# A minibinder against a spore coat protein U domain

The target was a spore coat protein U domain-containing protein from Burkholderiaceae: MKRLITAVCLALAAGGAHAQVACNVSAAPLGFGVYDTLSRVDNQVNGDVTLACELIAPNAAHRISYSIAIGAGDSGSFARRTMRAPGRTDRLAYNVFLTRVSPSTIWGDGTGGSVPATGSITVNRATPRKPLSIPMIGVIPAGQTVGAGVYSDTLTVTITWN

The starting binder had 93 residues: MEERRRLRVHLFVFAVVLDPDGDVLSVEAVYRATKNRDRLSPAELRRLIVDALEDAGYEVENVRTSAETGTDDDDQPRYTFDVLLRKRAAASS

Structure prediction before any mutation:
């Protein structure tokens, strides 16, 4: 019989604009403070990476699936990240962790025994902007003998989402 | 096909190690960034260092800041901070 309804339903029902989402990211400096080379207590501090996503165009809910990877830094090692001070050859070992301090929770890119931060968030007309703070734990192990200076590292933070 | 979006930023991590023998600290800090939007200003870096020292119980009496134009690993200026410290005397009496 007539096939007009089937062709119209299949071809034309799919045409439409998708909701647009804009995301932004920030990573405030992680300051360990003064590292006491004589202390027997690890130096531990809290930080975060913040992702904020927002609806640009109004329509139905949009779920964002994300992955946040952190590079190995200057050392090239996820297991043993190090900081450097100008004019010195010694290195100050440290690391950054998800959830808790463990070799299995080193925040990285999924290589070298490290893990990325993953999850999802939803934005919709009722909640058109969704900020997300992913906690970070920084640790400098106690008992390192290093000279005076400001030790630092710069980590690349890569956020991927759809 | 599903479109994946990607963004990169930099996370600066730092610690201050002090000379145990001195009443006065001279601290050289060199900060370099590969991209302008992630670059800490000299004032921001100075504030981070001063805040760390004050949180550890030091009184920061003076900070001298200098900048060099010249070659480094990535063509970034070097910033040097000479910080005069005094340990808070009220805590030691």
């Amino acid at each position: 019989m007539k096939r007009l309804i089937t062709a119209v339903c299949l071809a034309l029902a799919a045409g439409g604009a998708h909701a647009q989402v804009a995301c932004n990211v920030s990573a405030a400096p992680l300051g360990f403070g003064v590292y006491d080379t004589l202390s027997r207590v690890d130096n531990q501090v809290n930080g975060d990476v913040t992702l904020a996503c927002e609806l640009i165009a109004p329509n139905a809910a949009h779920r964002i699936s994300y992955s946040i990877a952190i590079g190995a830094g200057d050392s090239g090692s996820f297991a043993r990240r190090t900081m450097r001070a100008p004019g010195r050859t010694d290195r100050l070992a440290y690391n950054v962790f998800l959830t808790r301090v463990s070799p299995s929770t080193i925040w990285g890119d999924g290589t070298g025994g490290s893990v990325p931060a993953t999850g999802s968030i939803t934005v919709n007309r009722a909640t058109p902007r969704k900020p997300l703070s992913i906690p970070m734990i920084g640790v400098i192990p106690a008992g390192q003998t290093v000279g005076a200076g400001v030790y630092s590292d710069t980590l690349t933070v890569t956020i991927t989402w759809n | 096909m599903e479109e994946r979006r990607r963004l990169r930023v930099h996370l600066f991590v730092f610690a201050v190690v002090l000379d145990p023998d001195g009443d006065v600290l001279s601290v050289e800090a060199v900060y370099r960034a590969t991209k302008n939007r992630d670059r800490l200003s000299p004032a921001e870096l100075r504030r981070l260092i001063v805040d760390a020292l004050e949180d550890a119980g030091y009184e920061v009496e003076n900070v001298r800041t200098s900048a060099e134009t010249g070659t480094d690993d990535d063509d970034q200026p070097r910033y040097t901070f000479d910080v005069l410290l005094r340990k808070r005397a009220a805590a030691s009496s």

The binder's first strand lay between two stretches of the target, pairing through backbone hydrogen bonds with target residues 149 to 161 on one side and 30 to 35 on the other. Its second strand and first helix made further contacts.

All structures and binding effects described here were computed, and none were measured. Each candidate carried two swaps and was compared with the template, the best design so far. Swaps were carried forward only where stated. Residues belong to the binder unless labelled as the target's.

## F to H at position 14, E to V at position 28

H14 with V28 was a predicted loss for binding. On the first strand, H14 kept its backbone bonds but lost the phenyl ring's packing against target L30 and S152. On the second, V28 gave up target P86. The smaller, more polar ring may have covered its patch less well.

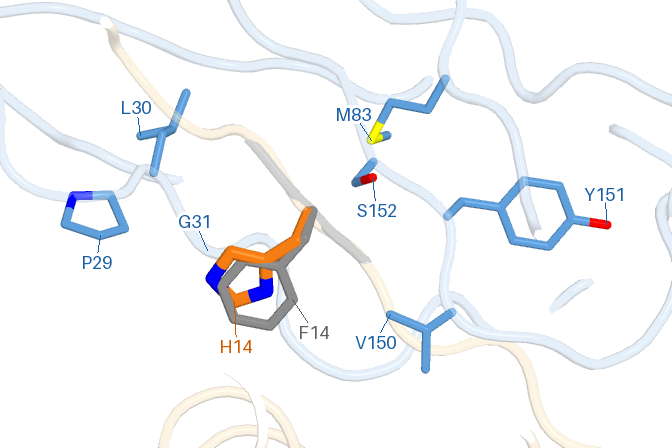
F to H at position 14 near target L30, G31 and S152, with the old side chain gray, the new one orange and target residues blue. These views use one predicted model apiece and draw its polar contacts as dashes; the discussion ignores those that don't recur across predictions.

## R to L at position 6, V to T at position 13

Bearing L6 and T13, the binder had about the same predicted strength. L6 kept target T158 and added T160. T13 traded target F32 and L155 for L30 and an extra hydrogen bond to the target's D153 backbone. Threonine's valine-like branching probably eased the exchange.

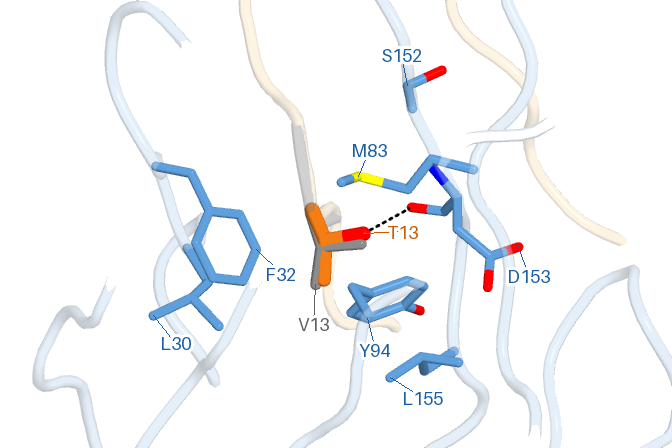
V to T at position 13, with target L30, F32, Y94 and D153.

## V to A at position 9, V to T at position 16

Together, A9 and T16 weakened the modelled interaction. Both kept their backbone pairing, but A9 no longer packed against target V157, nor T16 against target V34. Either loss of nonpolar contact could have been responsible.

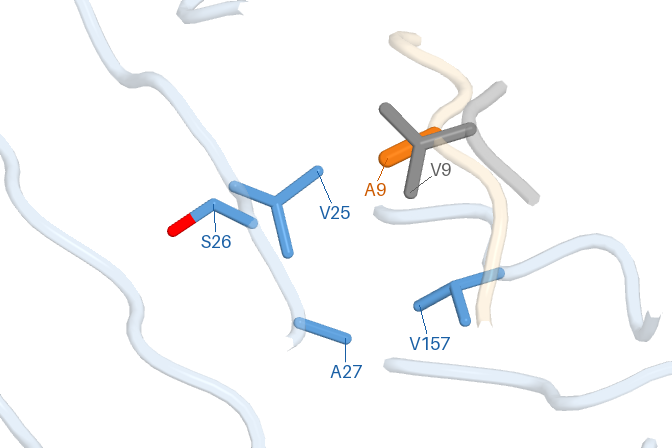
V to A at position 9, with target V25 and V157.

## F to N at position 14, V to L at position 17

With N14 and L17, the binder was expected to bind far less readily. F14 had covered target L30, G31 and S152, while V17 had nestled among target Y35, V146 and Y151. No reliable arrangement of the complex emerged, so new contacts could not explain the drop.

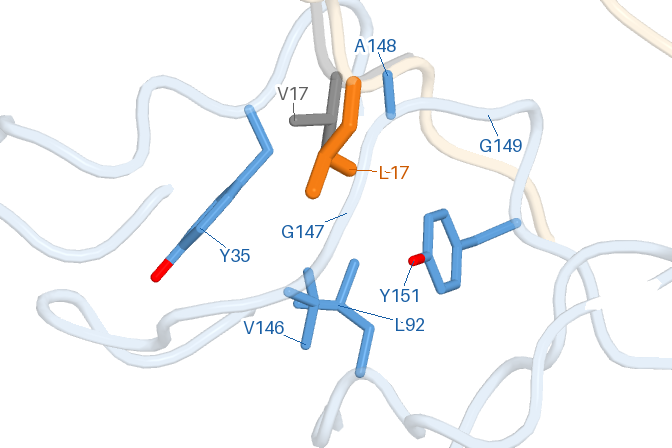
V to L at position 17, with target Y35, V146 and Y151.

## F to Y at position 14, E to H at position 28

The Y14 and H28 candidate was modelled as about equal to the template. Tyrosine preserved phenylalanine's contacts, suggesting that a six-membered aromatic ring suited this patch. H28 left target P86, so that contact appeared dispensable.

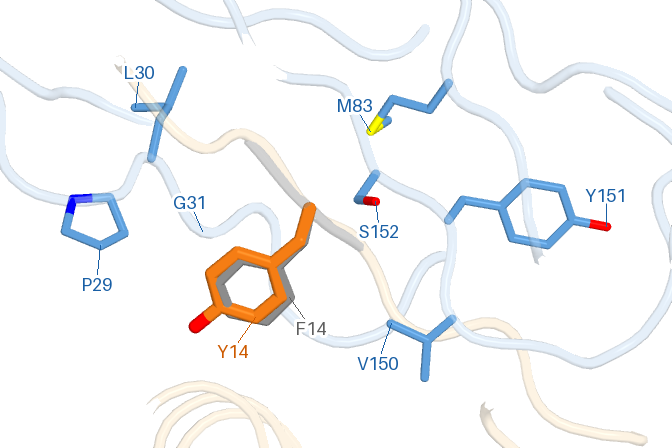
F to Y at position 14, with target L30, G31 and S152.

## R to P at position 4, F to N at position 12

The predicted consequence of P4 and N12 was weakened binding. In the opening loop, P4 kept target T160 but lost W161. N12 exchanged aromatic packing on target P29 and S152 for a hydrogen bond to target T154, plausibly a poor trade, since water competes for such bonds.

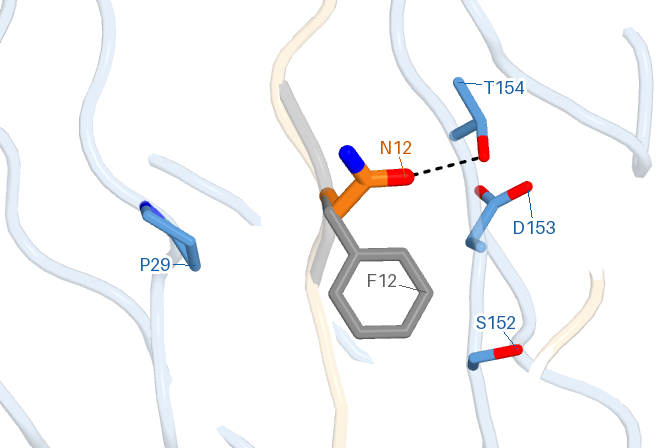
F to N at position 12, with target P29, S152 and T154.

## V to S at position 30, L to N at position 48

S30 with N48 was a computed loss for binding. V30 on the second strand had rested against target P86, and L48 in the helix against target P29. Neither polar replacement kept its contact, probably because proline rings favor nonpolar partners.

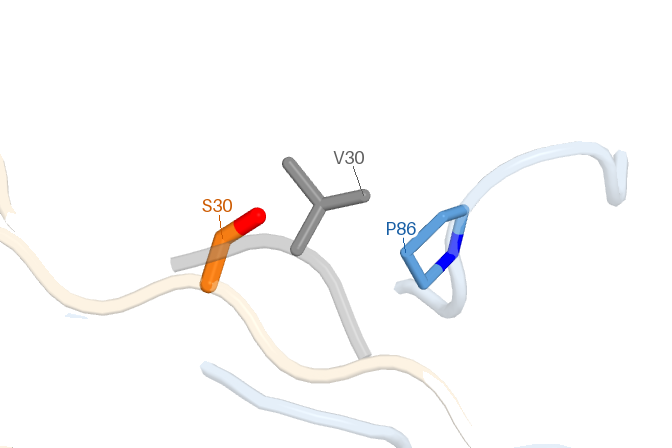
V to S at position 30, with target P86.

## V to F at position 16, L to V at position 48

Carrying F16 and V48, the binder was predicted to bind less strongly. F16 kept target V34 and added G33 and V150, but the shorter V48 no longer held target P29, and A52 lost target G33. The bulky ring may have displaced the helix, though the shortening alone might explain the result.

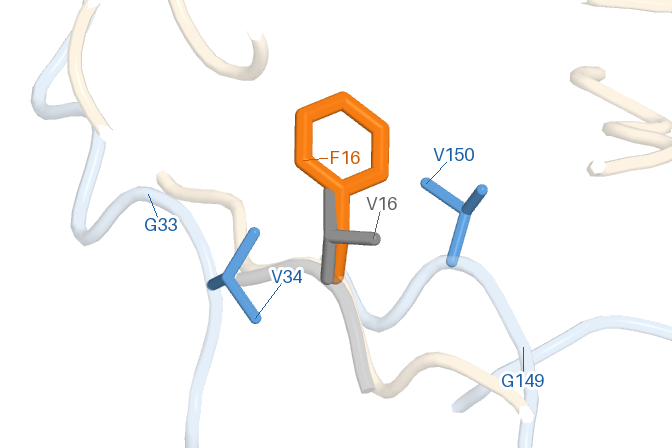
V to F at position 16, with target G33, V34 and V150.

## R to H at position 5, A to L at position 15

H5 and L15 left the modelled interaction about as strong. H5 met target W161 as arginine had. Where A15 had offered only backbone pairing, L15 reached into a hydrophobic pocket including target F32, M83, L92 and I140. The contacts did not explain why this brought no gain.

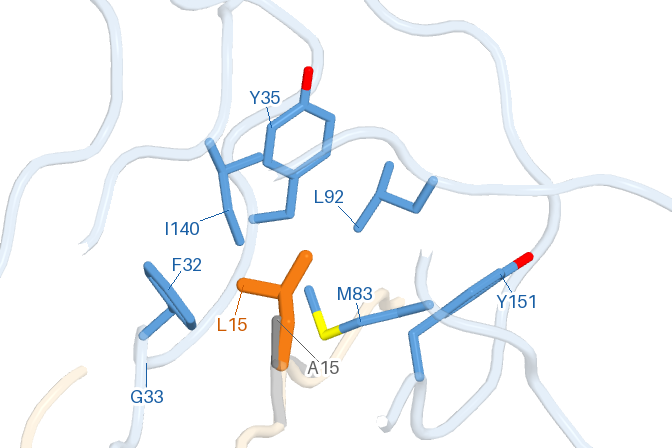
A to L at position 15, with target F32, M83, L92 and I140.

## R to P at position 4, V to P at position 17

With prolines at 4 and 17, the binder was expected to bind much as before. P17 kept target Y35, V146 and Y151, trading G147 and A148 for L92; its compact ring apparently fitted at the strand's end. P4 again lost target W161, which pointed to N12 as the likelier cause of the earlier decline.

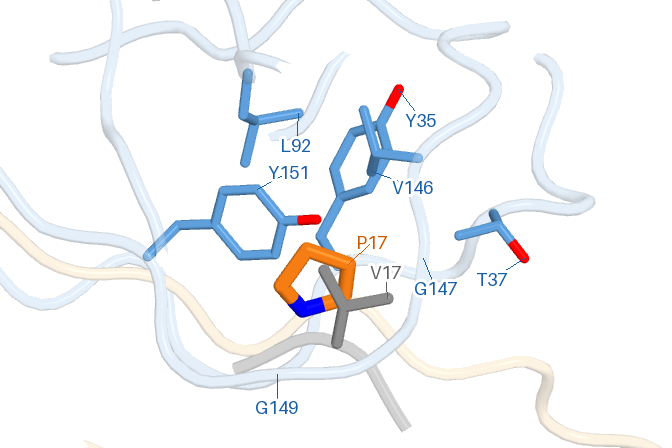
V to P at position 17, with target Y35, L92, V146 and Y151.

## L to I at position 48, A to S at position 52

The I48 and S52 candidate was modelled as a poorer binder. These helix positions still touched target P29 and G33, respectively, so the contacts offered no explanation. Both replacements generally suit helices less well, which may have mattered.

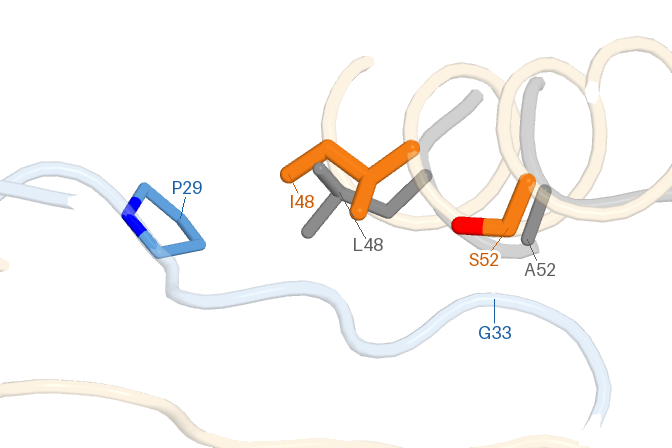
L to I at position 48 and A to S at position 52, with target P29 and G33.

## H to F at position 10, L to P at position 40

The predicted consequence of F10 and P40 was strengthened binding, and this candidate became the template. F10 kept target T154 but lost T156, P40 gave up a faint touch on target P29, and L7 lost target N24 and V25. Contacts therefore did not explain the gain. Phenylalanine may have favored the strand, or proline stiffened its loop.

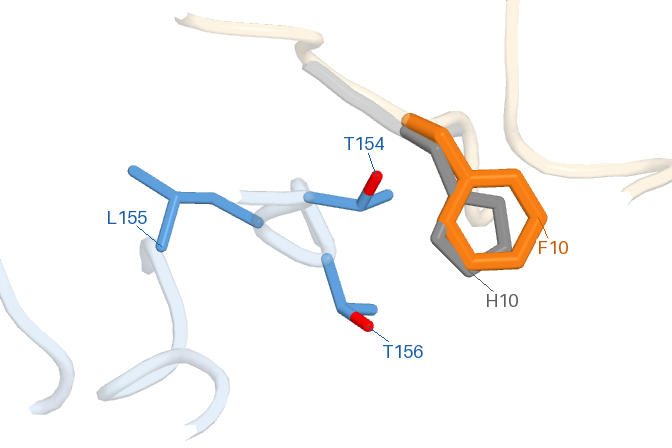
H to F at position 10, with target T154 and T156.

## V to S at position 13, V to P at position 17

S13 with P17 was a predicted loss for binding, and the binder shifted. S13 abandoned packing on target L30, M83 and Y94 and paired with target Y151 instead of D153, while P17 slid out of its niche. Since T13 and P17 had each been tolerated in earlier candidates, the small, unbranched serine was the likelier cause.

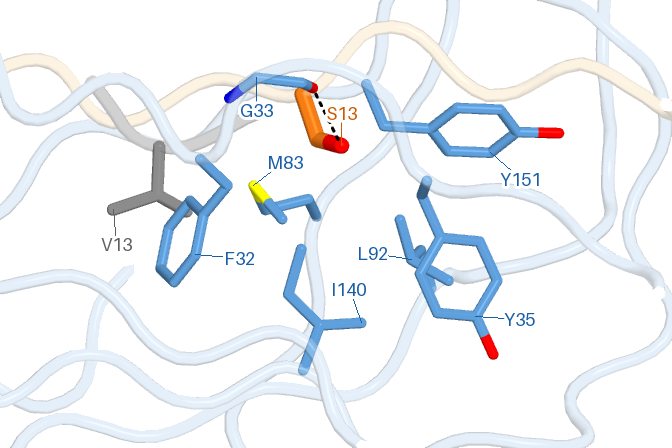
V to S at position 13, with the old binder laid onto the new pose near target G33, M83 and Y151.

## R to K at position 5, F to L at position 12

Bearing K5 and L12, the binder had lower predicted strength. K5 kept target W161 but lost A19, and E2 lost its hydrogen bond to target N162. L12 held target P29 but not S152, hinting that position 12 needed a broad ring as well as hydrophobicity.

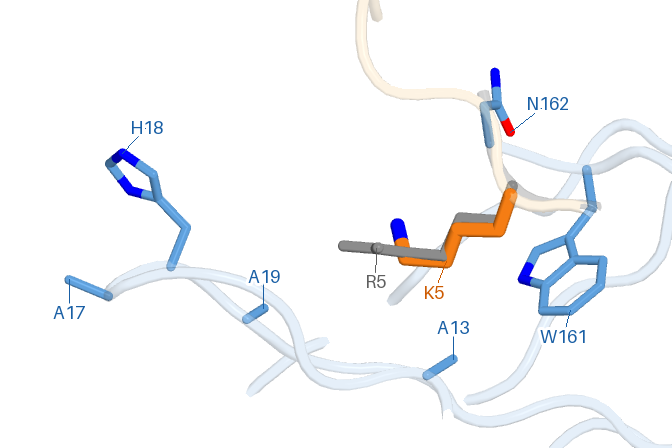
R to K at position 5, with target A19, W161 and N162.

## P to S at position 20, R to N at position 39

These loop swaps, S20 and N39, weakened the modelled interaction. Position 20 had no lasting target contact before or after, and position 39 only grazed target T154 in both designs. The cause may have lain in the binder's own loop shape.

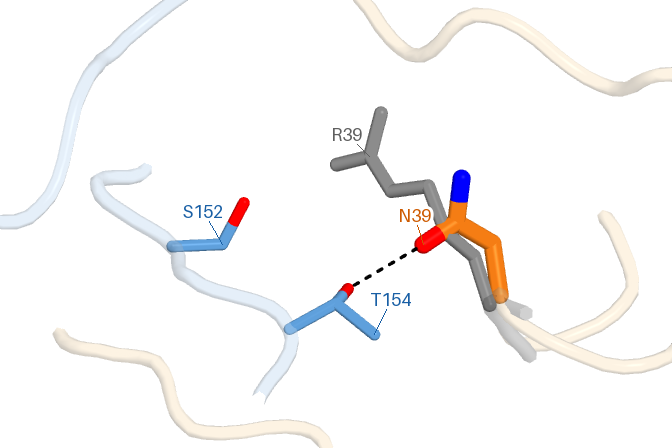
R to N at position 39, with target S152 and T154.

## V to I at position 16, V to I at position 83

With isoleucines at 16 and 83, the binder was expected to bind more readily, and it became the template. I16 kept valine's backbone bonds and its packing on target V34, while neighboring A15 gained target M83. I83, on the fourth strand, stayed clear of the target. Slightly larger branched side chains may have improved interface or internal packing, but their effects were not separated.

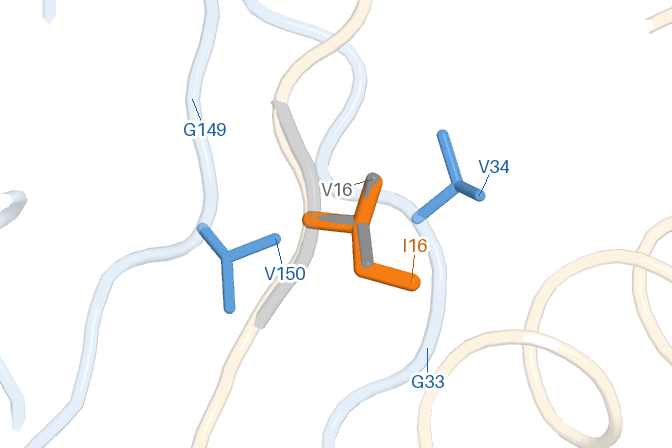
V to I at position 16, with target G33, V34 and V150.

## F to N at position 12, E to V at position 28

The N12 and V28 candidate was modelled as a much poorer binder. N12 again traded packing on target P29 and S152 for a hydrogen bond to target T154, and D38 lost its own bond to that threonine. Position 28 merely exchanged faint contacts, making the missing ring the stronger suspect.

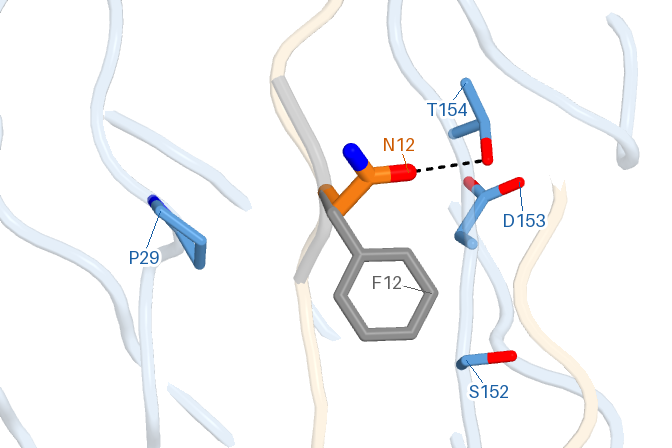
F to N at position 12, with target P29, S152 and T154.

## F to N at position 12, F to H at position 14

The predicted consequence of N12 and H14 was greatly weakened binding. Their backbone bonds survived, but their packing on target P29, L30 and S152 disappeared. Strand pairing apparently could not compensate for losing both phenyl rings.

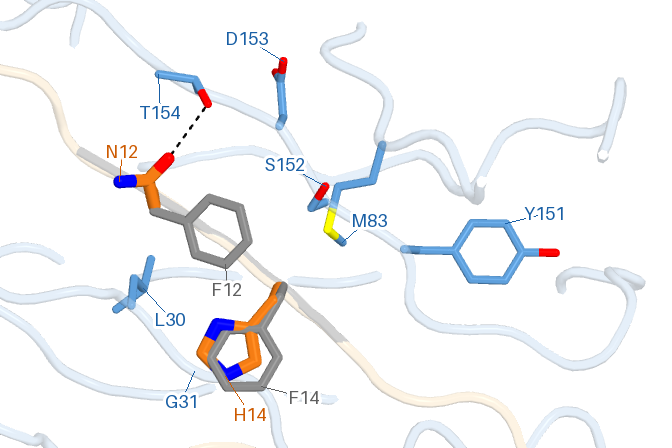
F to N at position 12 and F to H at position 14, with target L30, G31, S152 and T154.

## The final design

The best design, predicted to bind better than the start through a confidently modelled interface, combined F10, I16, P40 and I83: MEERRRLRVFLFVFAIVLDPDGDVLSVEAVYRATKNRDRPSPAELRRLIVDALEDAGYEVENVRTSAETGTDDDDQPRYTFDILLRKRAAASS

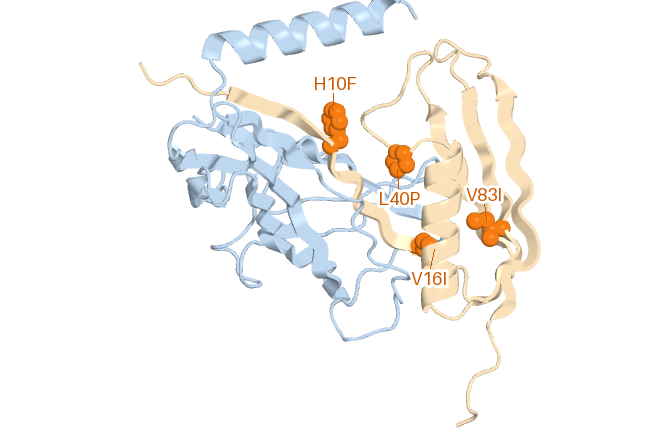
The final complex, with the target pale blue, the binder pale orange and side chains differing from the start as orange spheres.

## What this target wants

The predictions favored a binder strand, spanning positions 5 to 17, that paired with the target on both edges. Large aromatics served best at 12 and 14, over target P29, L30 and S152: phenylalanine at both, or tyrosine at 14. Compact, branched side chains suited the nearby positions, with valine at 9, valine or threonine at 13, isoleucine at 16 and valine at 17, where proline was also tolerated in one pairing. Leucine at 48 remained the preferred helix partner for target P29. F10 with P40, and I16 with I83, were supported only as pairs.

The predictions disfavored candidates with smaller or more polar replacements for the rings at 12 and 14, alanine at 9, serine at 13, or threonine or phenylalanine at 16, although partner swaps may have shared the blame. Extra contacts alone, as with leucine at 15, did not ensure stronger predicted binding.